# Nanobody mutations at the surface of a Faecalibacterium DUF1667 protein

The surface this nanobody covers runs from a glutamate-rich loop, across an exposed β-strand, to a patch containing tryptophan and leucine. It belongs to a DUF1667 domain-containing protein from Faecalibacterium. All structures and binding effects described here are computed predictions, not measurements.

Target sequence: MERYRVVRIEEQMYGCEELPEGAEVCCDVTIEAADGIRKTLSCPDAELTRQGIDEGDTVLWDGTALRKA

Starting nanobody: QLQLVESGGGLVQPGGSLRLSCEASGFIDGIVGSYWYRQAPGKQRELVAFIKSDGTIRYADSVKGRFTISRDNAKNTVYLQMNSLRPEDTAIYYCAKLVMLSPYGLKYWGKGTPVTVSS

The predicted pose of the binder on its target:
Amino acid sequence: MERYRVVRIEEQMYGCEELPEGAEVCCDVTIEAADGIRKTLSCPDAELTRQGIDEGDTVLWDGTALRKA
Amino acid sequence: QLQLVESGGGLVQPGGSLRLSCEASGFIDGIVGSYWYRQAPGKQRELVAFIKSDGTIRYADSVKGRFTISRDNAKNTVYLQMNSLRPEDTAIYYCAKLVMLSPYGLKYWGKGTPVTVSS
């Protein structure tokens, strides 16, 4: 698992309509690796809240799972 | 990996038209949406339009009636027809696609194609 910094969390204007898990509110979560490479995840707001993930936090991403470090 | 290449940008006079294309290669099963974003200098990136895999389409209020998103699944290409262009439409236009990873999506981005609307 690789470490990333959460650079930005933006609420999606159109919600989570693209995700089949039925989440009502999603955010675009921009994460940055130490080498400066950034990824954008579409993540349910409820999952961010459940883990307590905010901008500036360190997270672990392995290609399928996001966890607060 | 999914790769996205935008084309069709350029310099155009107010009232003119452009058609942007986004060709996908290295297709990954699980794409659930395709998007056009734009970013003007000094401004935040904004969603312009999107089309879901089920055919659902949405537009930003600022472009409704002037822009049309469409797709050609045989060519793995999504288009943005931009009519009645205004100077405020000047931006770098980005194609994005969302891949389902349950419970999250991963957005892939193109490099962008610049559009300038100026006299």
């Amino acid at each position: 698992m690789e470490r990333y910094r959460v650079v930005r969390i933006e609420e999606q204007m159109y919600g989570c309509e693209e995700l089949p898990e039925g989440a009502e509110v999603c955010c675009d979560v921009t994460i940055e690796a130490a080498d400066g490479i950034r990824k954008t995840l579409s993540c349910p707001d409820a999952e961010l809240t459940r883990q307590g993930i905010d901008e500036g936090d360190t997270v672990l991403w392995d290609g399928t799972a996001l966890r607060k470090a | 990996q999914l790769q996205l290449v935008e084309s069709g940008g350029g310099l155009v006079q107010p009232g003119g038209s452009l058609r942007l294309s986004c060709e996908a290669s290295g297709f990954i099963d699980g794409i659930v949406g395709s998007y056009w974003y734009r970013q003007a200098p000094g401004k935040q990136r904004e969603l312009v339009a999107f089309i879901k895999s089920d055919g659902t389409i949405r537009y930003a209020d600022s472009v409704k009636g002037r822009f049309t998103i469409s797709r050609d699944n045989a060519k793995n290409t999504v288009y943005l027809q931009m009519n009645s262009l205004r100077p405020e439409d000047t931006a770098i236009y980005y194609c994005a696609k969302l891949v389902m990873l349950s419970p999250y999506g991963l957005k892939y981005w193109g490099k962008g194609t610049p559009v300038t609307v100026s006299s």

Numbering is sequential along each chain and follows no antibody scheme. Each trial mutates the baseline, meaning the best design so far, and is compared with it.

## 1. P103N

The P103N variant is predicted to bind about as strongly as the baseline. In the binder's CDR3, P103 only grazes target L19 and E21, and asparagine is similarly peripheral beside target L19 and P20. The amide apparently finds no useful partner, and the starting design stays.

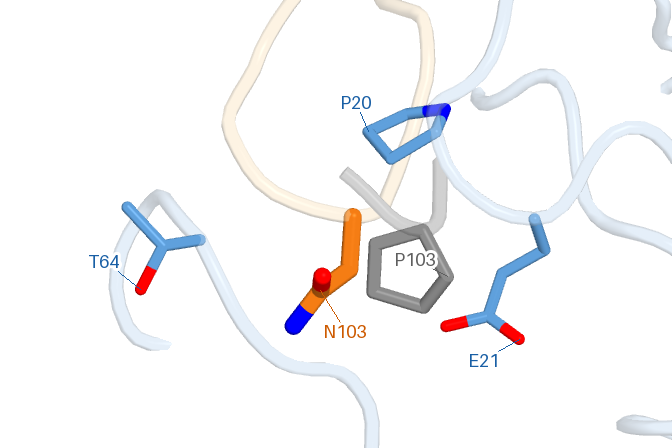
P103N near target P20, E21 and T64, with the old side chain in gray, the new one in orange and target residues in blue. These views use one predicted model apiece and draw its polar contacts as dashes; a bond that most other predictions lack is treated as absent in the text.

## 2. G33P

Built from the baseline, the G33P variant is the stronger predicted binder. Glycine at this CDR1 position has no consistent target contact, whereas proline rests against target E18. Binder Y35 and F50 gain packing against target E17, and Y35 also hydrogen bonds to it. In exchange, binder V32 and K52 lose their packing on target E18, and binder M100 leaves target P20.

Proline adds a small nonpolar surface and restricts the backbone, which may help settle CDR1 against the acidic loop. G33P is carried forward.

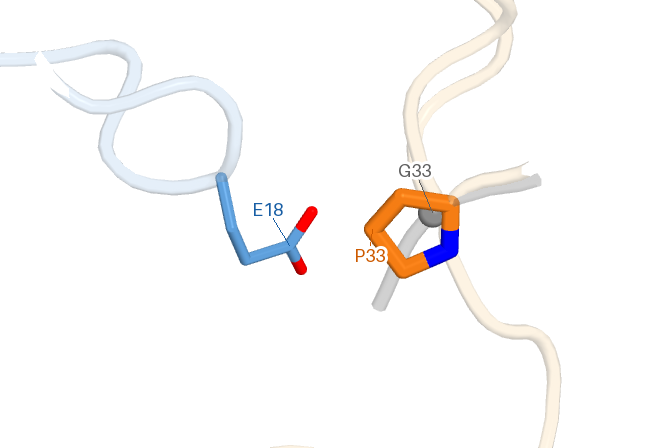
G33P beside target E18.

## 3. L106E

For L106E, the predicted effect on binding is unfavorable. The CDR3 leucine lightly brushes target K39, T40 and L41, while glutamate forms a salt bridge with K39 and packs against L41. Elsewhere, however, binder P33 loses target E18 and binder L98 loses target S42. Those losses may outweigh the new ion pair, which also has to pay for shedding water. The baseline keeps L106.

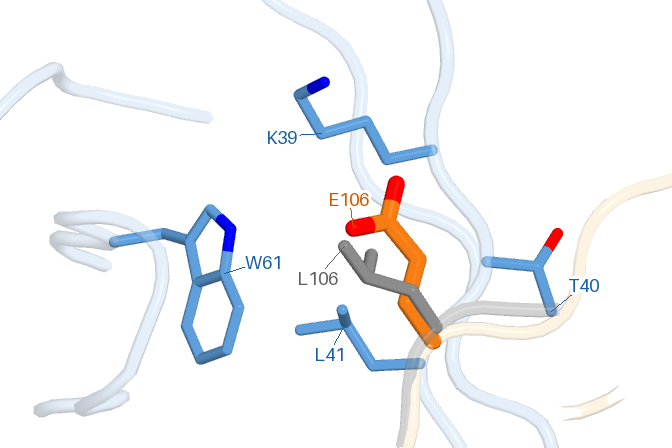
L106E with target K39, T40, L41 and W61.

## 4. P33R

P33R comes out as a regression in predicted binding. Arginine trades proline's packing on target E18 for a salt bridge with target E17 and a hydrogen bond to the backbone of target G15. Binder R45 and K52 also gain salt bridges, to target E10 and E17 respectively.

Meanwhile, binder Y35 and F50 lose their packing on E17, along with the Y35 hydrogen bond. The extra charge pairing seems a poor substitute for that close fit, and P33 stays.

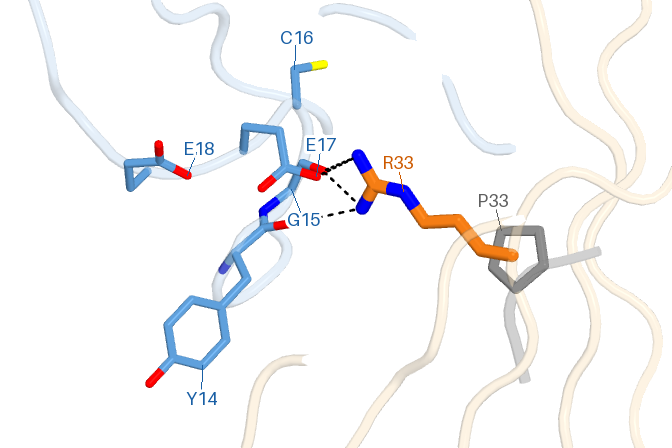
P33R alongside the target loop from Y14 to E18.

## 5. K107L

It seems from the prediction that K107L binds far less strongly than the baseline. In CDR3, K107 forms salt bridges with target E17 and D28, packs against both D28 and target T40, and shares a backbone hydrogen bond with T40. The leucine variant cannot be placed reliably on the target. Removing a positive charge between two carboxylates is a plausible cause, and lysine is retained.

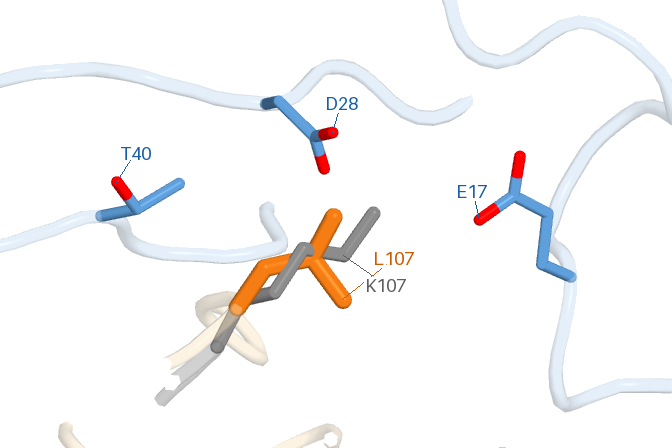
K107L laid onto the earlier design's pose, with target E17, D28 and T40.

## 6. P103I + L106E

The P103I + L106E variant is a stronger predicted binder than the baseline. In CDR3, P103 only skims target S42 and P44, while isoleucine packs against target E47. Binder E106 again pairs with target K39 and lies against L41. The costs are binder L98's packing on target S42, Y104's on target T64, and K107's salt bridge to target E17.

L106E alone fares worse on this same baseline, so P103I makes the difference, perhaps by giving the loop a foothold on the target helix. Whether isoleucine needs E106 is untested. Both mutations are carried forward.

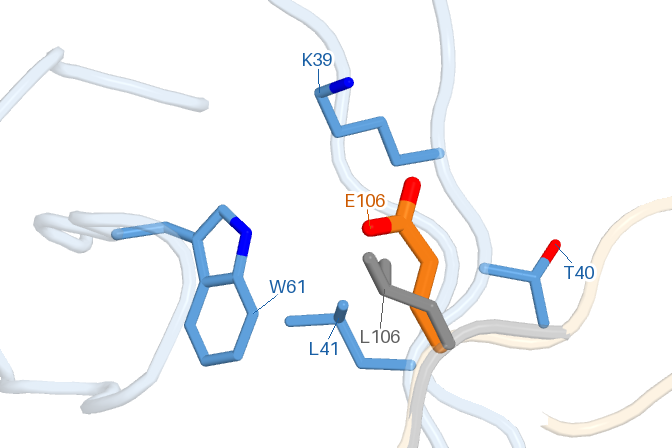
L106E from the double mutant, with target K39, T40, L41 and W61.

## 7. G105Y

Evaluated for its effect on binding, G105Y is predicted to be strongly unfavorable. The backbone hydrogen bond between this CDR3 position and target S42 survives. Binder M100 loses target E18, and binder R45 approaches the like-charged target R8, although binder K107 regains its salt bridge to target E17.

These shifts do not readily explain so large a drop. Glycine may allow a backbone shape or close approach that tyrosine hinders. G105 stays.

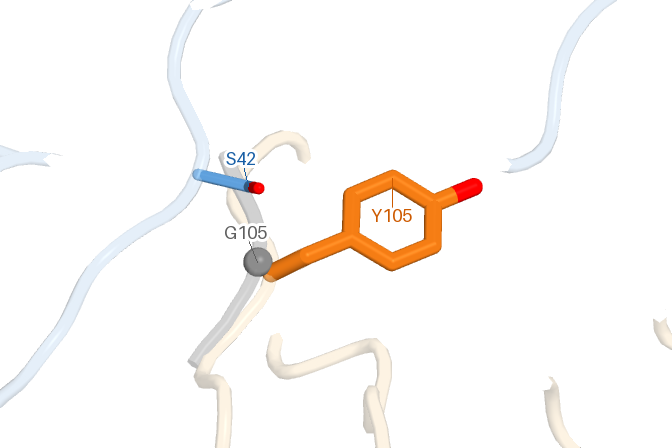
G105Y next to target S42.

## 8. Y104K

Y104K registers as a large regression in computed binding. This CDR3 tyrosine nestles among target C43, E47, W61, A65 and L66, hydrogen bonding to E47 and the L66 backbone. With lysine, no dependable binding arrangement emerges. Although lysine could pair with E47, its flexible chain probably cannot replace a broad ring with a well-placed hydroxyl. The baseline is unchanged.

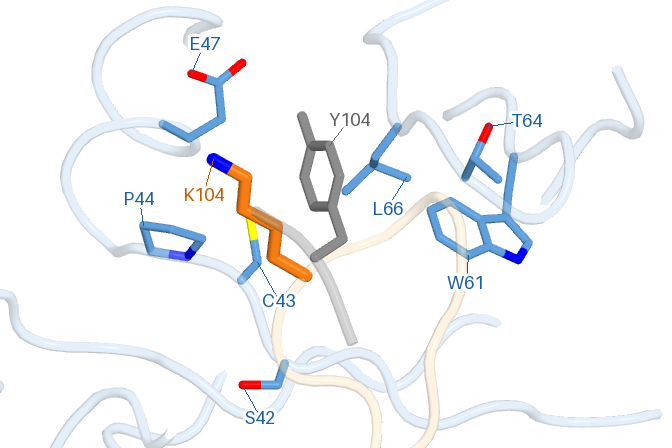
Y104K overlaid on the earlier design's pose, among target residues including C43, E47, W61 and L66.

## 9. R58N + G105Y

The R58N + G105Y variant is expected to bind far less strongly than the baseline. Before mutation, R58 in CDR2 lies against target Y14, and G105 pairs with the target S42 backbone. The variant's placement is too uncertain to assign contacts. G105Y already does badly alone and could account for the drop, so this says little about R58N. Neither is kept.

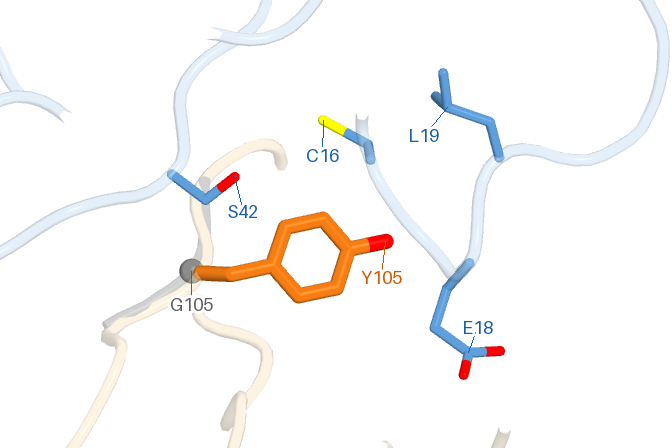
G105Y from the double mutant, with target C16, E18, L19 and S42.

## 10. Y104I + G105I

Built from the baseline, Y104I + G105I is much the weaker predicted binder. The pair removes the ring that sits against target W61 and L66, and adds a β-branched side chain where the binder's backbone meets target S42. No convincing complex is modelled. Lost aromatic packing, crowding or both could be responsible, and the baseline stands.

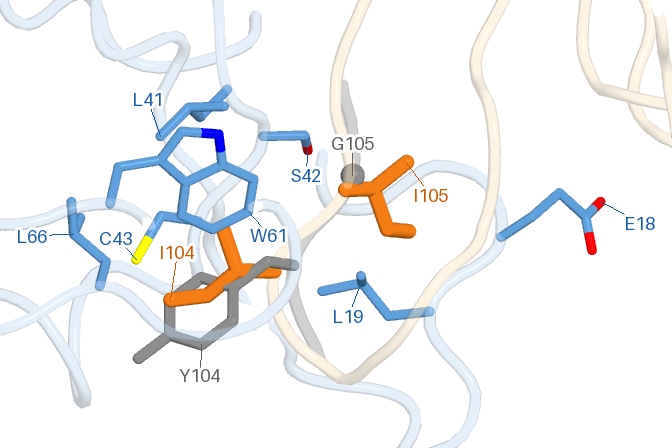
Y104I + G105I with target residues including L41, S42, C43, W61 and L66.

## 11. V99L + I103P

For V99L + I103P, the computed verdict on binding is strongly unfavorable. In CDR3, V99 has no persistent target contact, while I103 leans on target E47. The variant has no trustworthy docked position. Restoring proline undoes the helpful mutation of trial 6, and leucine might disturb the loop internally, but their shares are unresolved. Both are dropped.

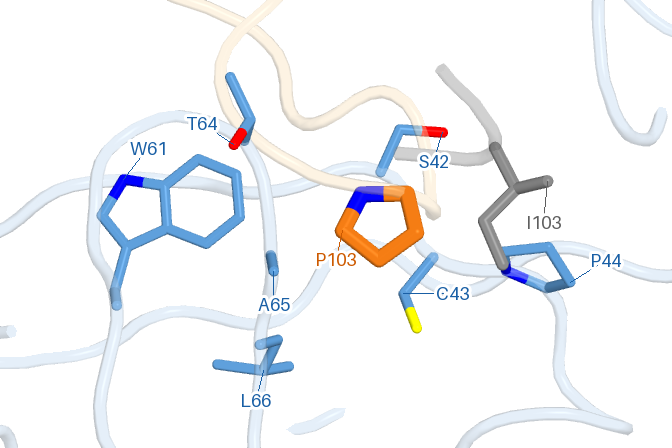
I103P superimposed on the earlier design's pose, near target residues including S42, P44, W61 and T64.

## 12. K52N + S53D

K52N + S53D brings essentially no change in predicted binding. In CDR2, K52 packs against target E17 and S53 grazes target E18, whereas neither replacement holds a steady contact. Binder M100 also loses its packing on E18. Even a more negative CDR2 is tolerated beside the acidic loop, suggesting that these two side chains contribute little here. The baseline remains as it is.

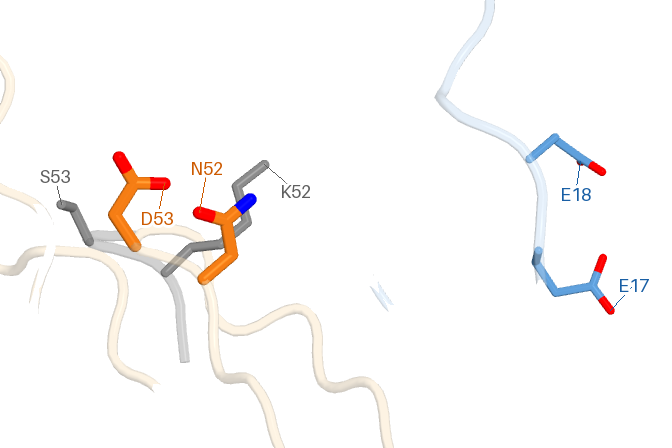
K52N + S53D near target E17 and E18.

## 13. Y35R + M100Y

As modelled, Y35R + M100Y seems to bind far less strongly than the baseline. In CDR1, Y35 only lightly touches target E17 at this stage, while arginine packs against it and forms salt bridges with target E17 and D28. In CDR3, Y100 preserves methionine's contact with target E18 and adds packing and a hydrogen bond to target S42.

Binder L98 and S102 gain packing on target S42 and T64 respectively, but binder L101 loses target W61. The contacts do not clearly explain the outcome, though R35 might compete with binder K107 for the same acids. Neither mutation is kept.

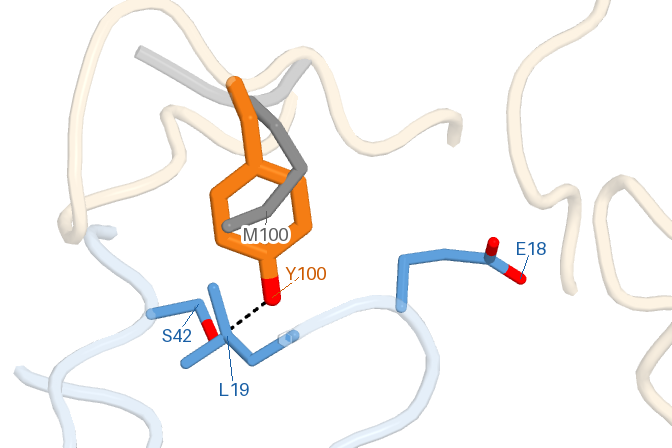
M100Y with target E18, L19 and S42.

## 14. Y104R

The Y104R variant is a far weaker predicted binder than the baseline. It gives up tyrosine's packing around target W61 and hydrogen bonds to target E47 and L66, and no reliable pose results. Arginine's flat guanidinium apparently cannot stand in for the ring, which fits the result with lysine. Y104 stays.

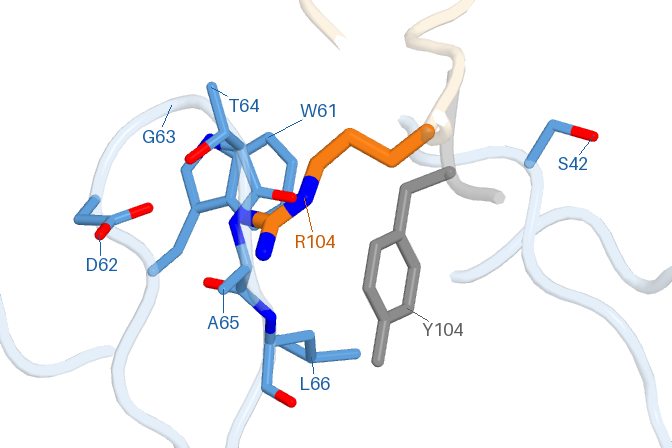
Y104R placed onto the earlier design's pose, with target S42 and W61 through L66.

## 15. F50I + S102G

For F50I + S102G, the predicted effect on binding is favorable. In CDR2, isoleucine packs against target Y14 and E17, just as phenylalanine does. In CDR3, glycine gives up serine's marginal contact with target T64, while neighboring binder I103 gains packing on target P20.

Glycine may let the loop turn more comfortably, or isoleucine may fit better at position 50, but neither is tested alone. Both enter the baseline.

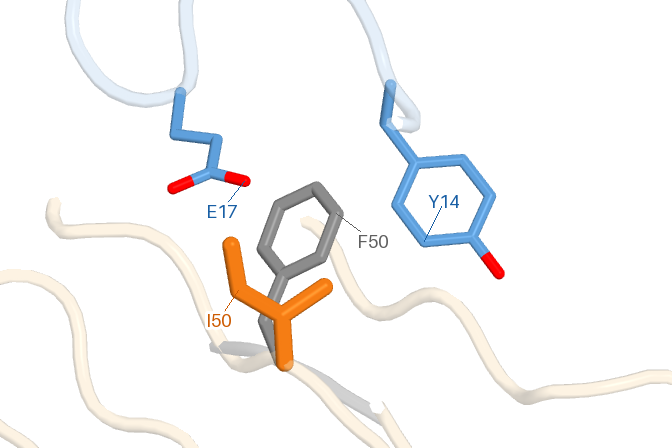
F50I against target Y14 and E17.

## 16. L98N + K107H

L98N + K107H comes out as a large regression in predicted binding. In CDR3, L98 packs against target S42, whereas asparagine only brushes S42 and target E17. H107 keeps the packing and backbone hydrogen bond with target T40 but lacks lysine's salt bridges to target E17 and D28. Binder W109 also loses its hydrogen bond to T40, and binder I103 shifts from target P20 to P44.

Histidine is shorter and mostly neutral, so lost charge pairing would fit the K107L result, although L98N may contribute. Neither is kept.

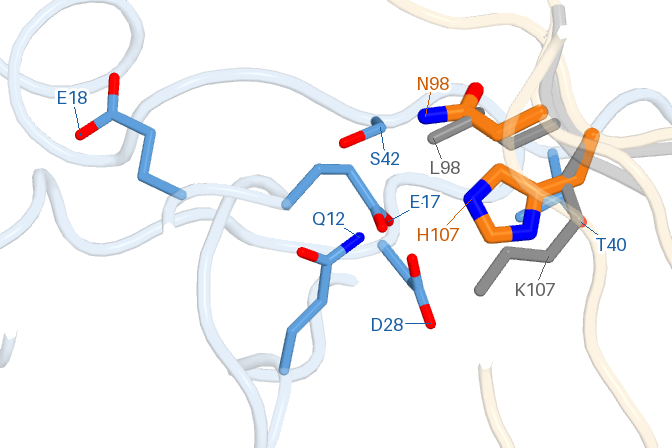
L98N + K107H with target residues including E17, D28, T40 and S42.

## What this target wants from a binder

The best design is the trial 15 variant, G33P + F50I + S102G + P103I + L106E relative to the start, which it far surpasses in predicted binding. Its interface is modelled with confidence.

Final sequence: QLQLVESGGGLVQPGGSLRLSCEASGFIDGIVPSYWYRQAPGKQRELVAIIKSDGTIRYADSVKGRFTISRDNAKNTVYLQMNSLRPEDTAIYYCAKLVMLGIYGEKYWGKGTPVTVSS

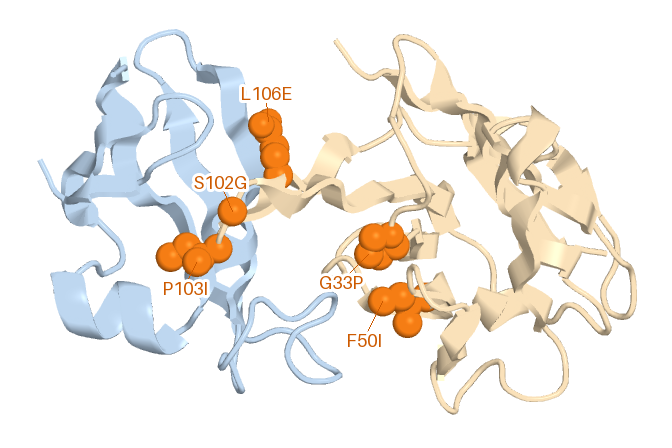
The final complex, with the target in pale blue, the binder in pale orange and side chains that differ from the start as orange spheres.

The predictions favor a CDR3 that pairs its backbone with the target strand at T40 and S42. Along that stretch, they favor tyrosine at binder position 104 for the patch around target W61, glycine at 105, and lysine at 107 to reach target E17 and D28. Nonpolar I103 helps alongside E106, whose salt bridge to target K39 is not enough alone.

At the target's Y14 to E18 loop, close packing is favored, with proline at binder position 33. Binder I50 and G102 are supported only as a pair, while positions 52 and 53 look more tolerant.

The predictions argue against a cation at 104, bulk at 105 and loss of the charge at 107. They also discourage adding arginine simply because the target is acidic: the variants with R33 or R35 gain salt bridges and still rank lower.